Nanobody mutations against a Eubacteriales guanylate kinase

The starting nanobody covered a mixed surface of helices, strands and loops on a Eubacteriales guanylate kinase, where aromatic and aliphatic side chains lay among polar and charged ones. All structures and outcomes here were predicted by a model, and none came from an experiment.

Target sequence: MTASPNKKGTLFVLSGPSGAGKGTLIQRVFELDNSFYYSVSATTREMREGEQDGVNYFFLTREKFEELINKNELLEYTEFCGNYYGTPTRMIDEKLNNGISVILEIETDGASQIKKKRPDCKSIFILPPSYEVLAHRLKKRNTETEEKIQRRLARAKEELLEAEKYDFKVINDELETAAQELLDILKNN

Starting binder sequence: EVQLVESGGGVVQPGGSLRLSCAASGFTLGAYNTYWYRQAAGIERELIAAITVNGVTKYVDSVKGRFTISRDNSENTMYLQMNSLRAEDTGLYYCARQPIYRDPYDDTGSDDSWGQGTLVTVSS

The predicted pose of the binder on its target:
């Protein structure tokens, strides 16, 4: 089904520091309104136990992924530990052209690549209520040394400064309030 | 409280059909990636079918064309229609949910949840 040009969906790029509660927030939004397409990334790493192709990732061969690179069919990609990770354009464009808005959760580096290729996308940064709350969440689960924790906190602080580059910011303090705010952004843009 | 309850298992002859149900409570089933797993005696649990939050269905090769996963949001229930059953389909069948995103540092995040299972026996 093809939407008219003036009914095209919007590409939403969501980012935020680890520990901001992005997953819980996105999950709650889908419980309120599941009309959005949640984008699935592609990777060349092998599928792990409990994963399934097209669910957790599109699990591609290296050759297939490189074909996408060569054809410029990725919004963004990176290589990590010998494996590619990226966001294929085809499914996203298909959904957008059919008037379905797309939610793409991605790290700030990937979000920057996408904003360059698609300046009309809407970027959303998810913030914790405070740095202190973020620090507490990062320390709570951690079995790592204090030195590694401080490195993660320094990274998170740096990521919070990136928030100013985003079209929208949502503070995830009260889940229901934040979810409604995020949903309002998704529905009105 | 989050619960998943499987039903519909039983004894069936090879070539027969069964329809399994997974009733969900405490959460909205259609907002999650949801799965069917099976476990044969002495074997690790294997994923056999999934339906994503986007409504996309996926199957492992051994059941493709014979099994159909579906979801009824009004009943908050997921189904597995199993046709052309074979002896190797015998096992305990579980449904499961998985959040669409999991941040390891998210102390308010959702966890994977599993049902208790329903037994399917395919024997002549």

Residues were numbered sequentially along each chain, without an antibody scheme. The binder's CDR1 rested on target Q27, F30 and E31, while CDR2 reached F30, Y37, Y38 and the loop around Q52 and V55. CDR3 touched the target from S18 to F30, along with Y38, E105, L138, R141 and R152. Every mutation was made in the binder, and each mutant was built on and compared with the best design so far.

Mutant 1. D103S replaced a CDR3 aspartate that hydrogen-bonded to target S18. The prediction was for a worse binder, and the mutation was dropped. The serine found no lasting partner, and binder D106 lost contact with target G21. The aspartate probably helped tether the loop in this pose.

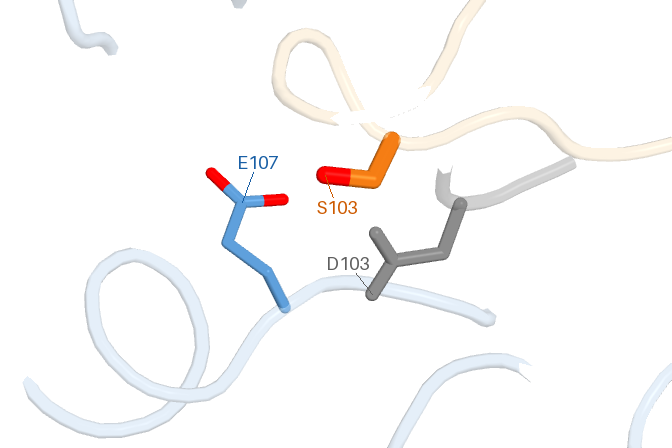
D103S and target E107, with the old binder laid onto the new pose; close-ups show the old side chain in gray, the new one in orange and target residues in blue. These views use one predicted model apiece and draw its polar contacts as dashes; a bond that most other predictions lack is treated as absent in the text.

Mutant 2. A50R/T108I changed a CDR2 alanine that grazed target Q52 and V55 and a CDR3 threonine that grazed target T24. In summary, the pair was a large predicted setback and was discarded. The model could not place the binder reliably. Arginine may have been too long for the space at position 50, although neither mutation was tested alone.

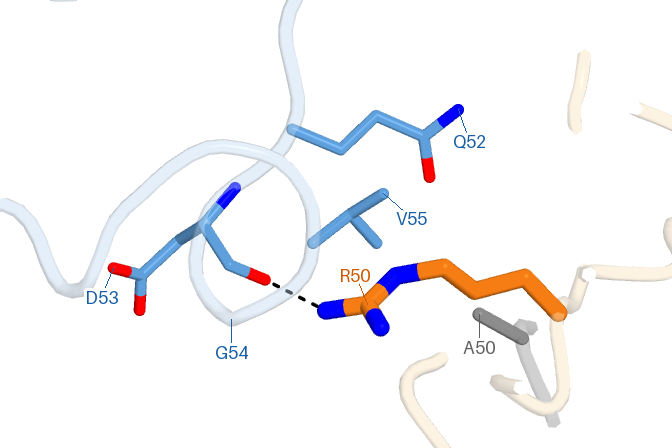
A50R beside target Q52, D53, G54 and V55.

Mutant 3. T28R/V53F altered a CDR1 threonine in faint contact with target E31 and a CDR2 valine resting against target F30. Given this pair, the model expected greatly diminished binding, so the starting design stayed. No dependable pose emerged. Phenylalanine might have crowded target F30, but the arginine could equally have been responsible.

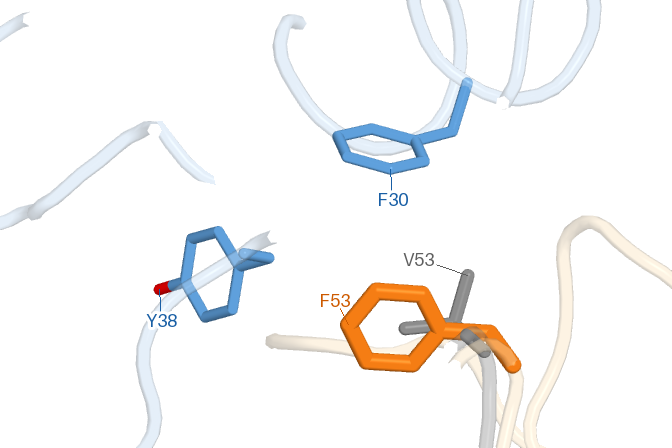
V53F beside target F30 and Y38.

Mutant 4. Y32T/A50H replaced the CDR1 tyrosine that lay against target Q27 and E31 and hydrogen-bonded to E31, together with the CDR2 alanine near target Q52 and V55. The pair was predicted to weaken binding sharply and was not kept. With the pose uncertain, loss of the tyrosine's contacts and added bulk at position 50 both remained plausible causes.

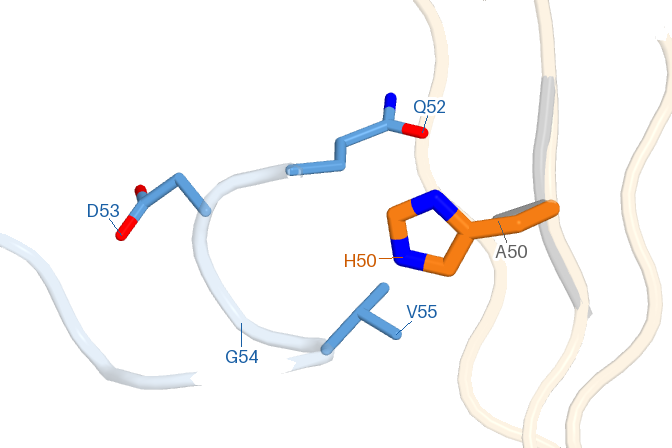
A50H beside target Q52, D53, G54 and V55, with the mutant laid onto the earlier design's pose.

Mutant 5. Y59E/Y105A removed two tyrosines, one in CDR2 that brushed target Q52 and one in CDR3 that leaned on target L138 and R152. Placed in the best design so far, the pair left predicted binding about where it was and was not adopted. The glutamate had no persistent contact, and the alanine only skimmed target S18, G19 and R141. Neither ring seemed essential in this pose.

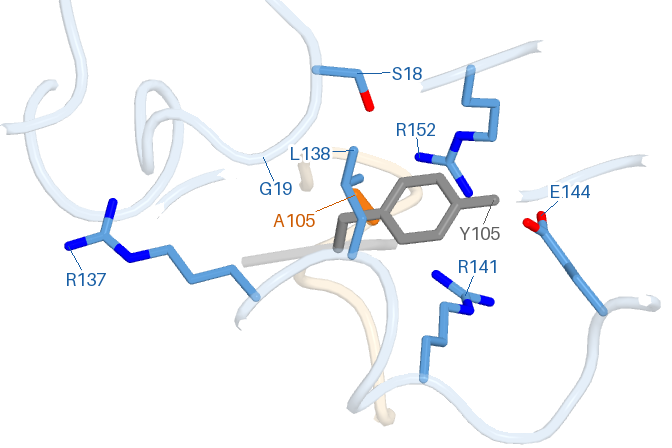
Y105A with target S18, G19, L138, R141 and R152 among the surrounding residues.

Mutant 6. G30D/D103Q changed a CDR1 glycine at the edge of target N34 and the CDR3 aspartate bonded to target S18. The pair made for a much worse binder in the model and was set aside. There was no trustworthy pose to explain why. Losing the S18 bond, or adding a charged side chain where glycine had none, could have contributed.

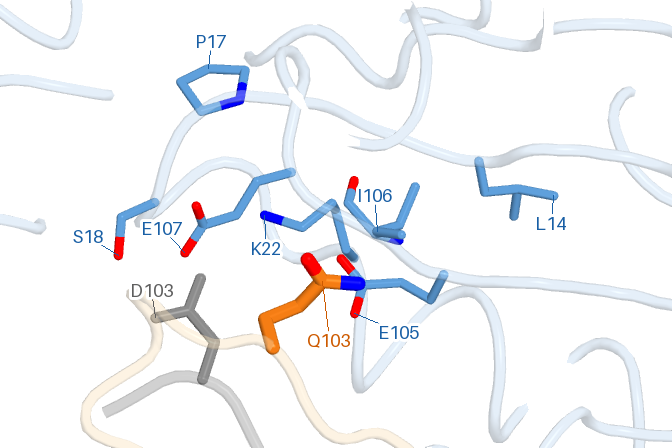
D103Q near target P17, S18, K22 and E105 to E107, with the mutant laid onto the earlier design's pose.

Mutant 7. A50T/P104R replaced the CDR2 alanine that grazed target Q52 and V55 and a CDR3 proline whose backbone hydrogen-bonded to target R141. The prediction was for a better binder, and both mutations were carried forward. The pose shifted, and the threonine hydrogen-bonded to target Q52 while packing against V55, as suits a small side chain with both a hydroxyl and a methyl. The arginine formed a salt bridge with target E76, hydrogen-bonded to S41 and T87, lay against Y85 and G86, and bonded through its backbone to Y57. Binder Y105 moved onto target F80 and Y85, binder K58 traded contact with target G54 for a bond to the D53 backbone, and binder D106 left target G21. Both new side chains probably helped, but their shares could not be separated.

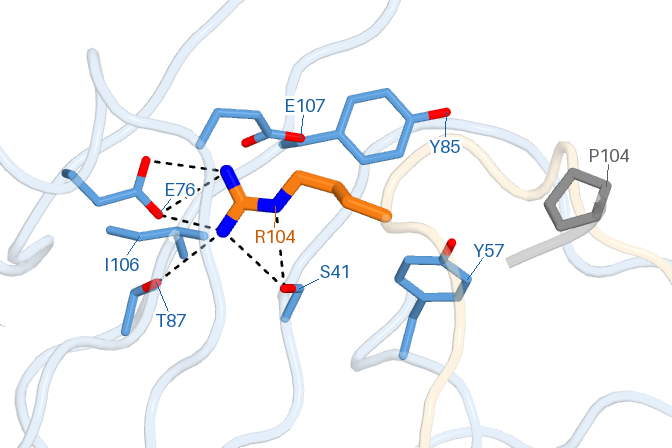
P104R among target S41, Y57, E76, Y85 and T87, with the old binder laid onto the new pose.

Mutant 8. Y35V shrank a CDR1 tyrosine that lightly touched target Q52 and V55. It amounted to a neutral change in the model and was not kept. The valine had no steady contact. Elsewhere, binder K58 returned from target D53 to G54, binder R102 met target N56, and binder D107 hydrogen-bonded to target Y57. The ring had apparently contributed little.

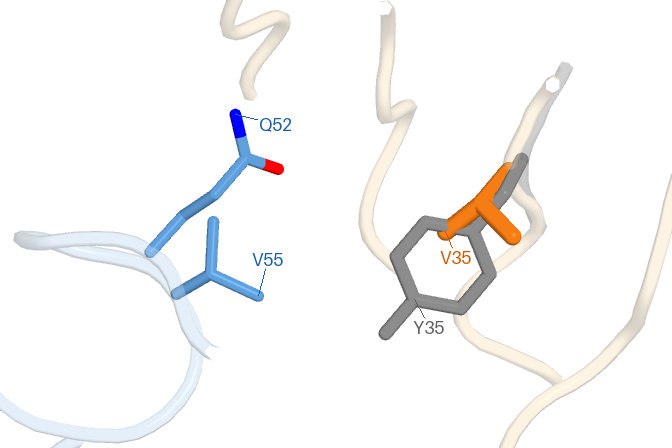
Y35V beside target Q52 and V55.

Mutant 9. I100L exchanged a CDR3 isoleucine that sat against target F30 and Y38 and hydrogen-bonded through its backbone to Q27. Given this mutation, the model expected essentially unaltered binding, and isoleucine stayed. Leucine made the same contacts, suggesting that this aromatic patch accepted either branched hydrophobic shape.

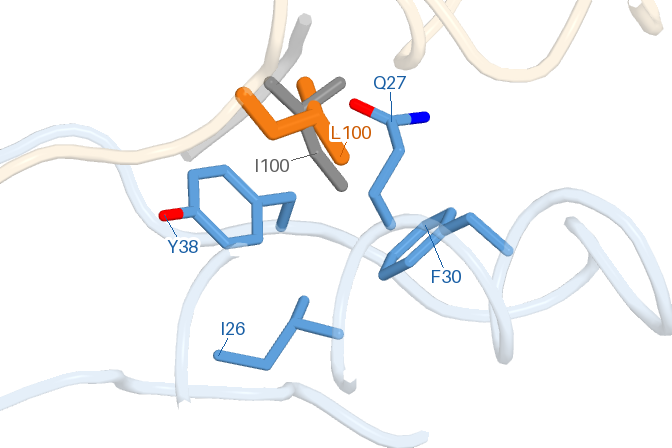
I100L among target I26, Q27, F30 and Y38.

Mutant 10. T52S/D106G trimmed a CDR2 threonine resting on target V55 and a CDR3 aspartate that by then had no stable partner. The pair was predicted to strengthen binding and joined the best design so far. Serine kept the V55 contact, while glycine only brushed target R48 and Y57. These contacts did not explain the gain, though glycine may have let CDR3 bend more easily.

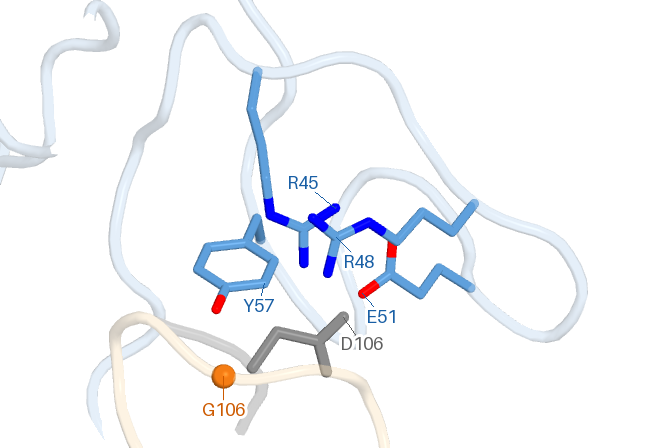
D106G near target R45, R48, E51 and Y57.

Mutant 11. Y105D replaced the CDR3 tyrosine that now lay across target T78, F80, Y85 and E107. In the best design so far, it shifted predicted binding unfavorably and was dropped. The aspartate sat close to the negative charge of target E107. Binder Y101 also lost target E105, and binder R104 lost its bonds to target S41 and T87, although binder K58 and Q98 gained target Q52 and N56, respectively. Repulsion and lost packing were the likely causes. The alanine tolerated earlier had been uncharged and had faced a different patch.

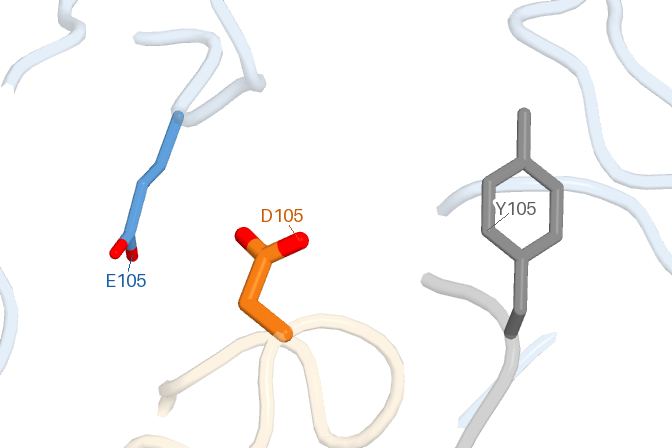
Y105D and target E105, with the old binder laid onto the new pose.

Mutant 12. T50S/R102Y changed the CDR2 threonine that engaged target Q52 and V55, plus a CDR3 arginine. That arginine formed a salt bridge with target E51, both packed against and hydrogen-bonded to Y57, and lay near the like-charged R45. The pair made for a far worse predicted binder and was discarded. Serine only grazed target Q52 and V55, whereas tyrosine hydrogen-bonded to E51 and lay against E51, N56 and Y57. Binder N33, K58 and Q98 gained contacts, though K58 lost its bond to target D53. The looser fit at position 50 or the missing salt bridge, or both, may have outweighed those gains.

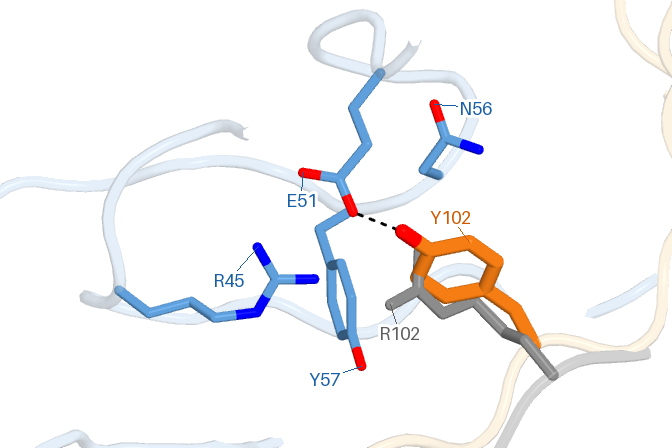
R102Y among target R45, E51, N56 and Y57.

Mutant 13. Y32D/V56A replaced the CDR1 tyrosine on target Q27 and E31 and a CDR2 valine that skimmed target G54 and V55. The prediction was for a much worse binder, and neither mutation was kept. Aspartate hydrogen-bonded to target Q27 but lost E31, and alanine held no contact. Binder A31 and I100 lost their backbone bonds to target Q27, as did binder R104 to target Y57. New contacts from binder N33 to target V55 and from R104 to target E107 did not compensate. Both mutants lacking Y32 fared badly, which suggested that its ring helped seat the binder, though neither isolated it.

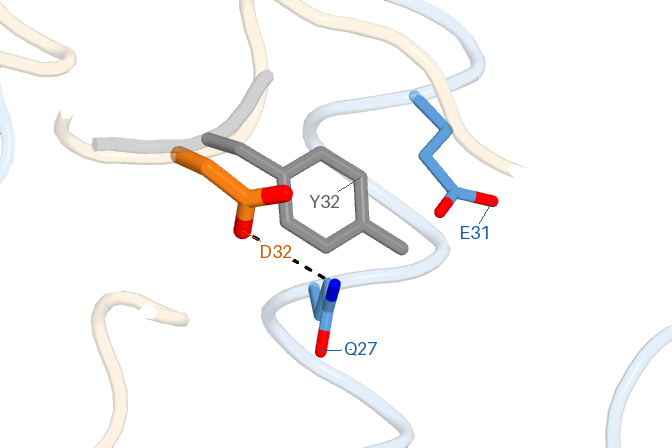
Y32D beside target Q27 and E31.

Mutant 14. D103Y changed the CDR3 aspartate that now only brushed target Y57. Overall it was a neutral change in the model and was not adopted. Tyrosine made only glancing contact with target Y57 and E107. The position probably mattered less once the S18 bond of the starting pose was gone.

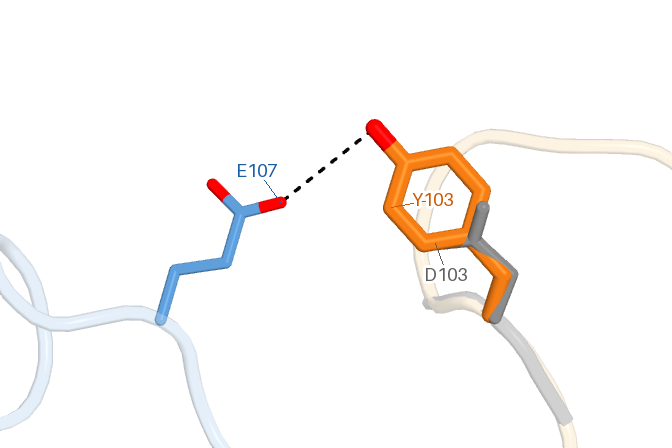
D103Y near target E107.

Mutant 15. D111P replaced a CDR3 aspartate that had no lasting contact with the target. Given this mutation, the model expected improved binding, and it was carried forward. Proline had no steady contact either. However, binder K58 gained target Q52, and binder R102 settled against target N56 and bonded to its backbone, giving up both the E51 salt bridge and its closeness to R45. The benefit was presumably indirect, perhaps through a stiffer loop or the removal of a negative charge.

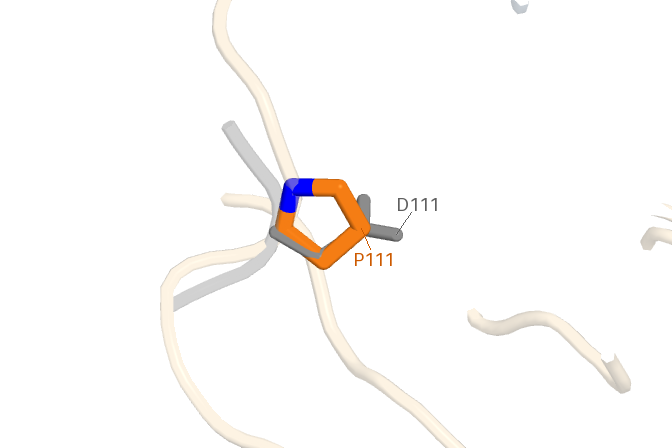
D111P, with no target residue close enough to be drawn.

Mutant 16. K58Y replaced a CDR2 lysine that rested on target Q52 and hydrogen-bonded to the D53 backbone. It left predicted binding about unchanged, and lysine stayed. Tyrosine kept the Q52 packing without the hydrogen bond, suggesting that the bond was dispensable.

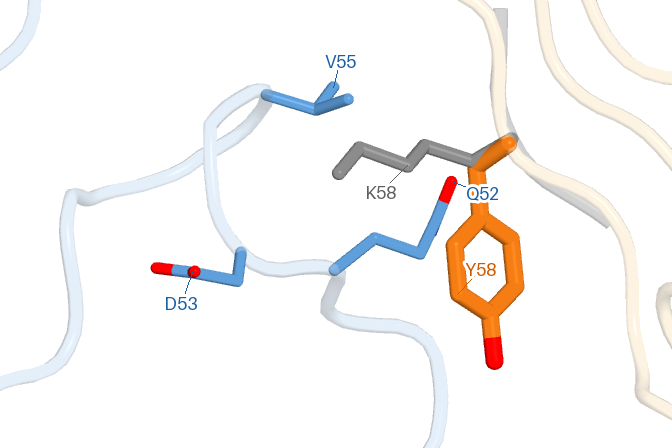
K58Y beside target Q52, D53 and V55.

The best design overall was mutant 15, which carried A50T/T52S/P104R/D106G/D111P. It was predicted to bind far better than the starting design, and its interface was modelled with confidence.

Final binder sequence: EVQLVESGGGVVQPGGSLRLSCAASGFTLGAYNTYWYRQAAGIERELIATISVNGVTKYVDSVKGRFTISRDNSENTMYLQMNSLRAEDTGLYYCARQPIYRDRYGDTGSPDSWGQGTLVTVSS

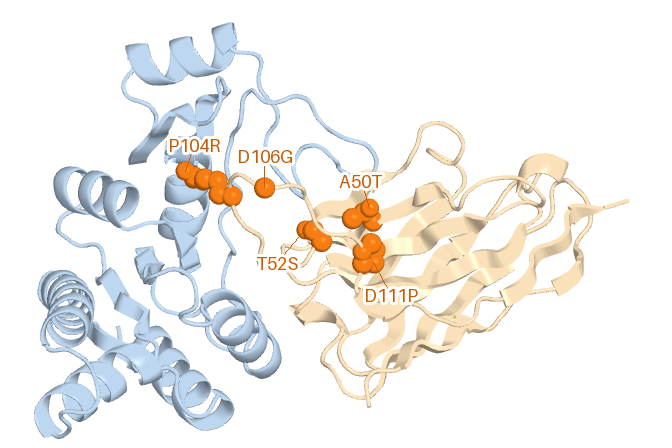
The whole final complex, with the target in pale blue, the binder in pale orange and the side chains that differ from the start as orange spheres.

On the target helix bearing Q27, F30 and E31, the predictions favored a binder with tyrosine at 32, backbone hydrogen bonds from 31 and 100, and branched hydrophobic side chains against F30: valine at 53 and isoleucine or leucine at 100. Against target Q52 and V55, they favored small residues, with threonine at 50 and serine at 52, while 58 accepted lysine or tyrosine. In CDR3, the preferred designs had arginine at 104 reaching target E76, S41 and T87, and tyrosine at 105 covering target F80 and Y85. They also had arginine at 102, with glycine at 106 and proline at 111 probably shaping the loop.

The predictions argued against an acidic residue at binder position 105 beside target E107, and against losing binder D103 while it bonded to target S18. Less certainly, because these mutations came only in pairs, they also disfavored bulky side chains at binder positions 50 and 53 and the replacement of binder Y32, T50 or R102.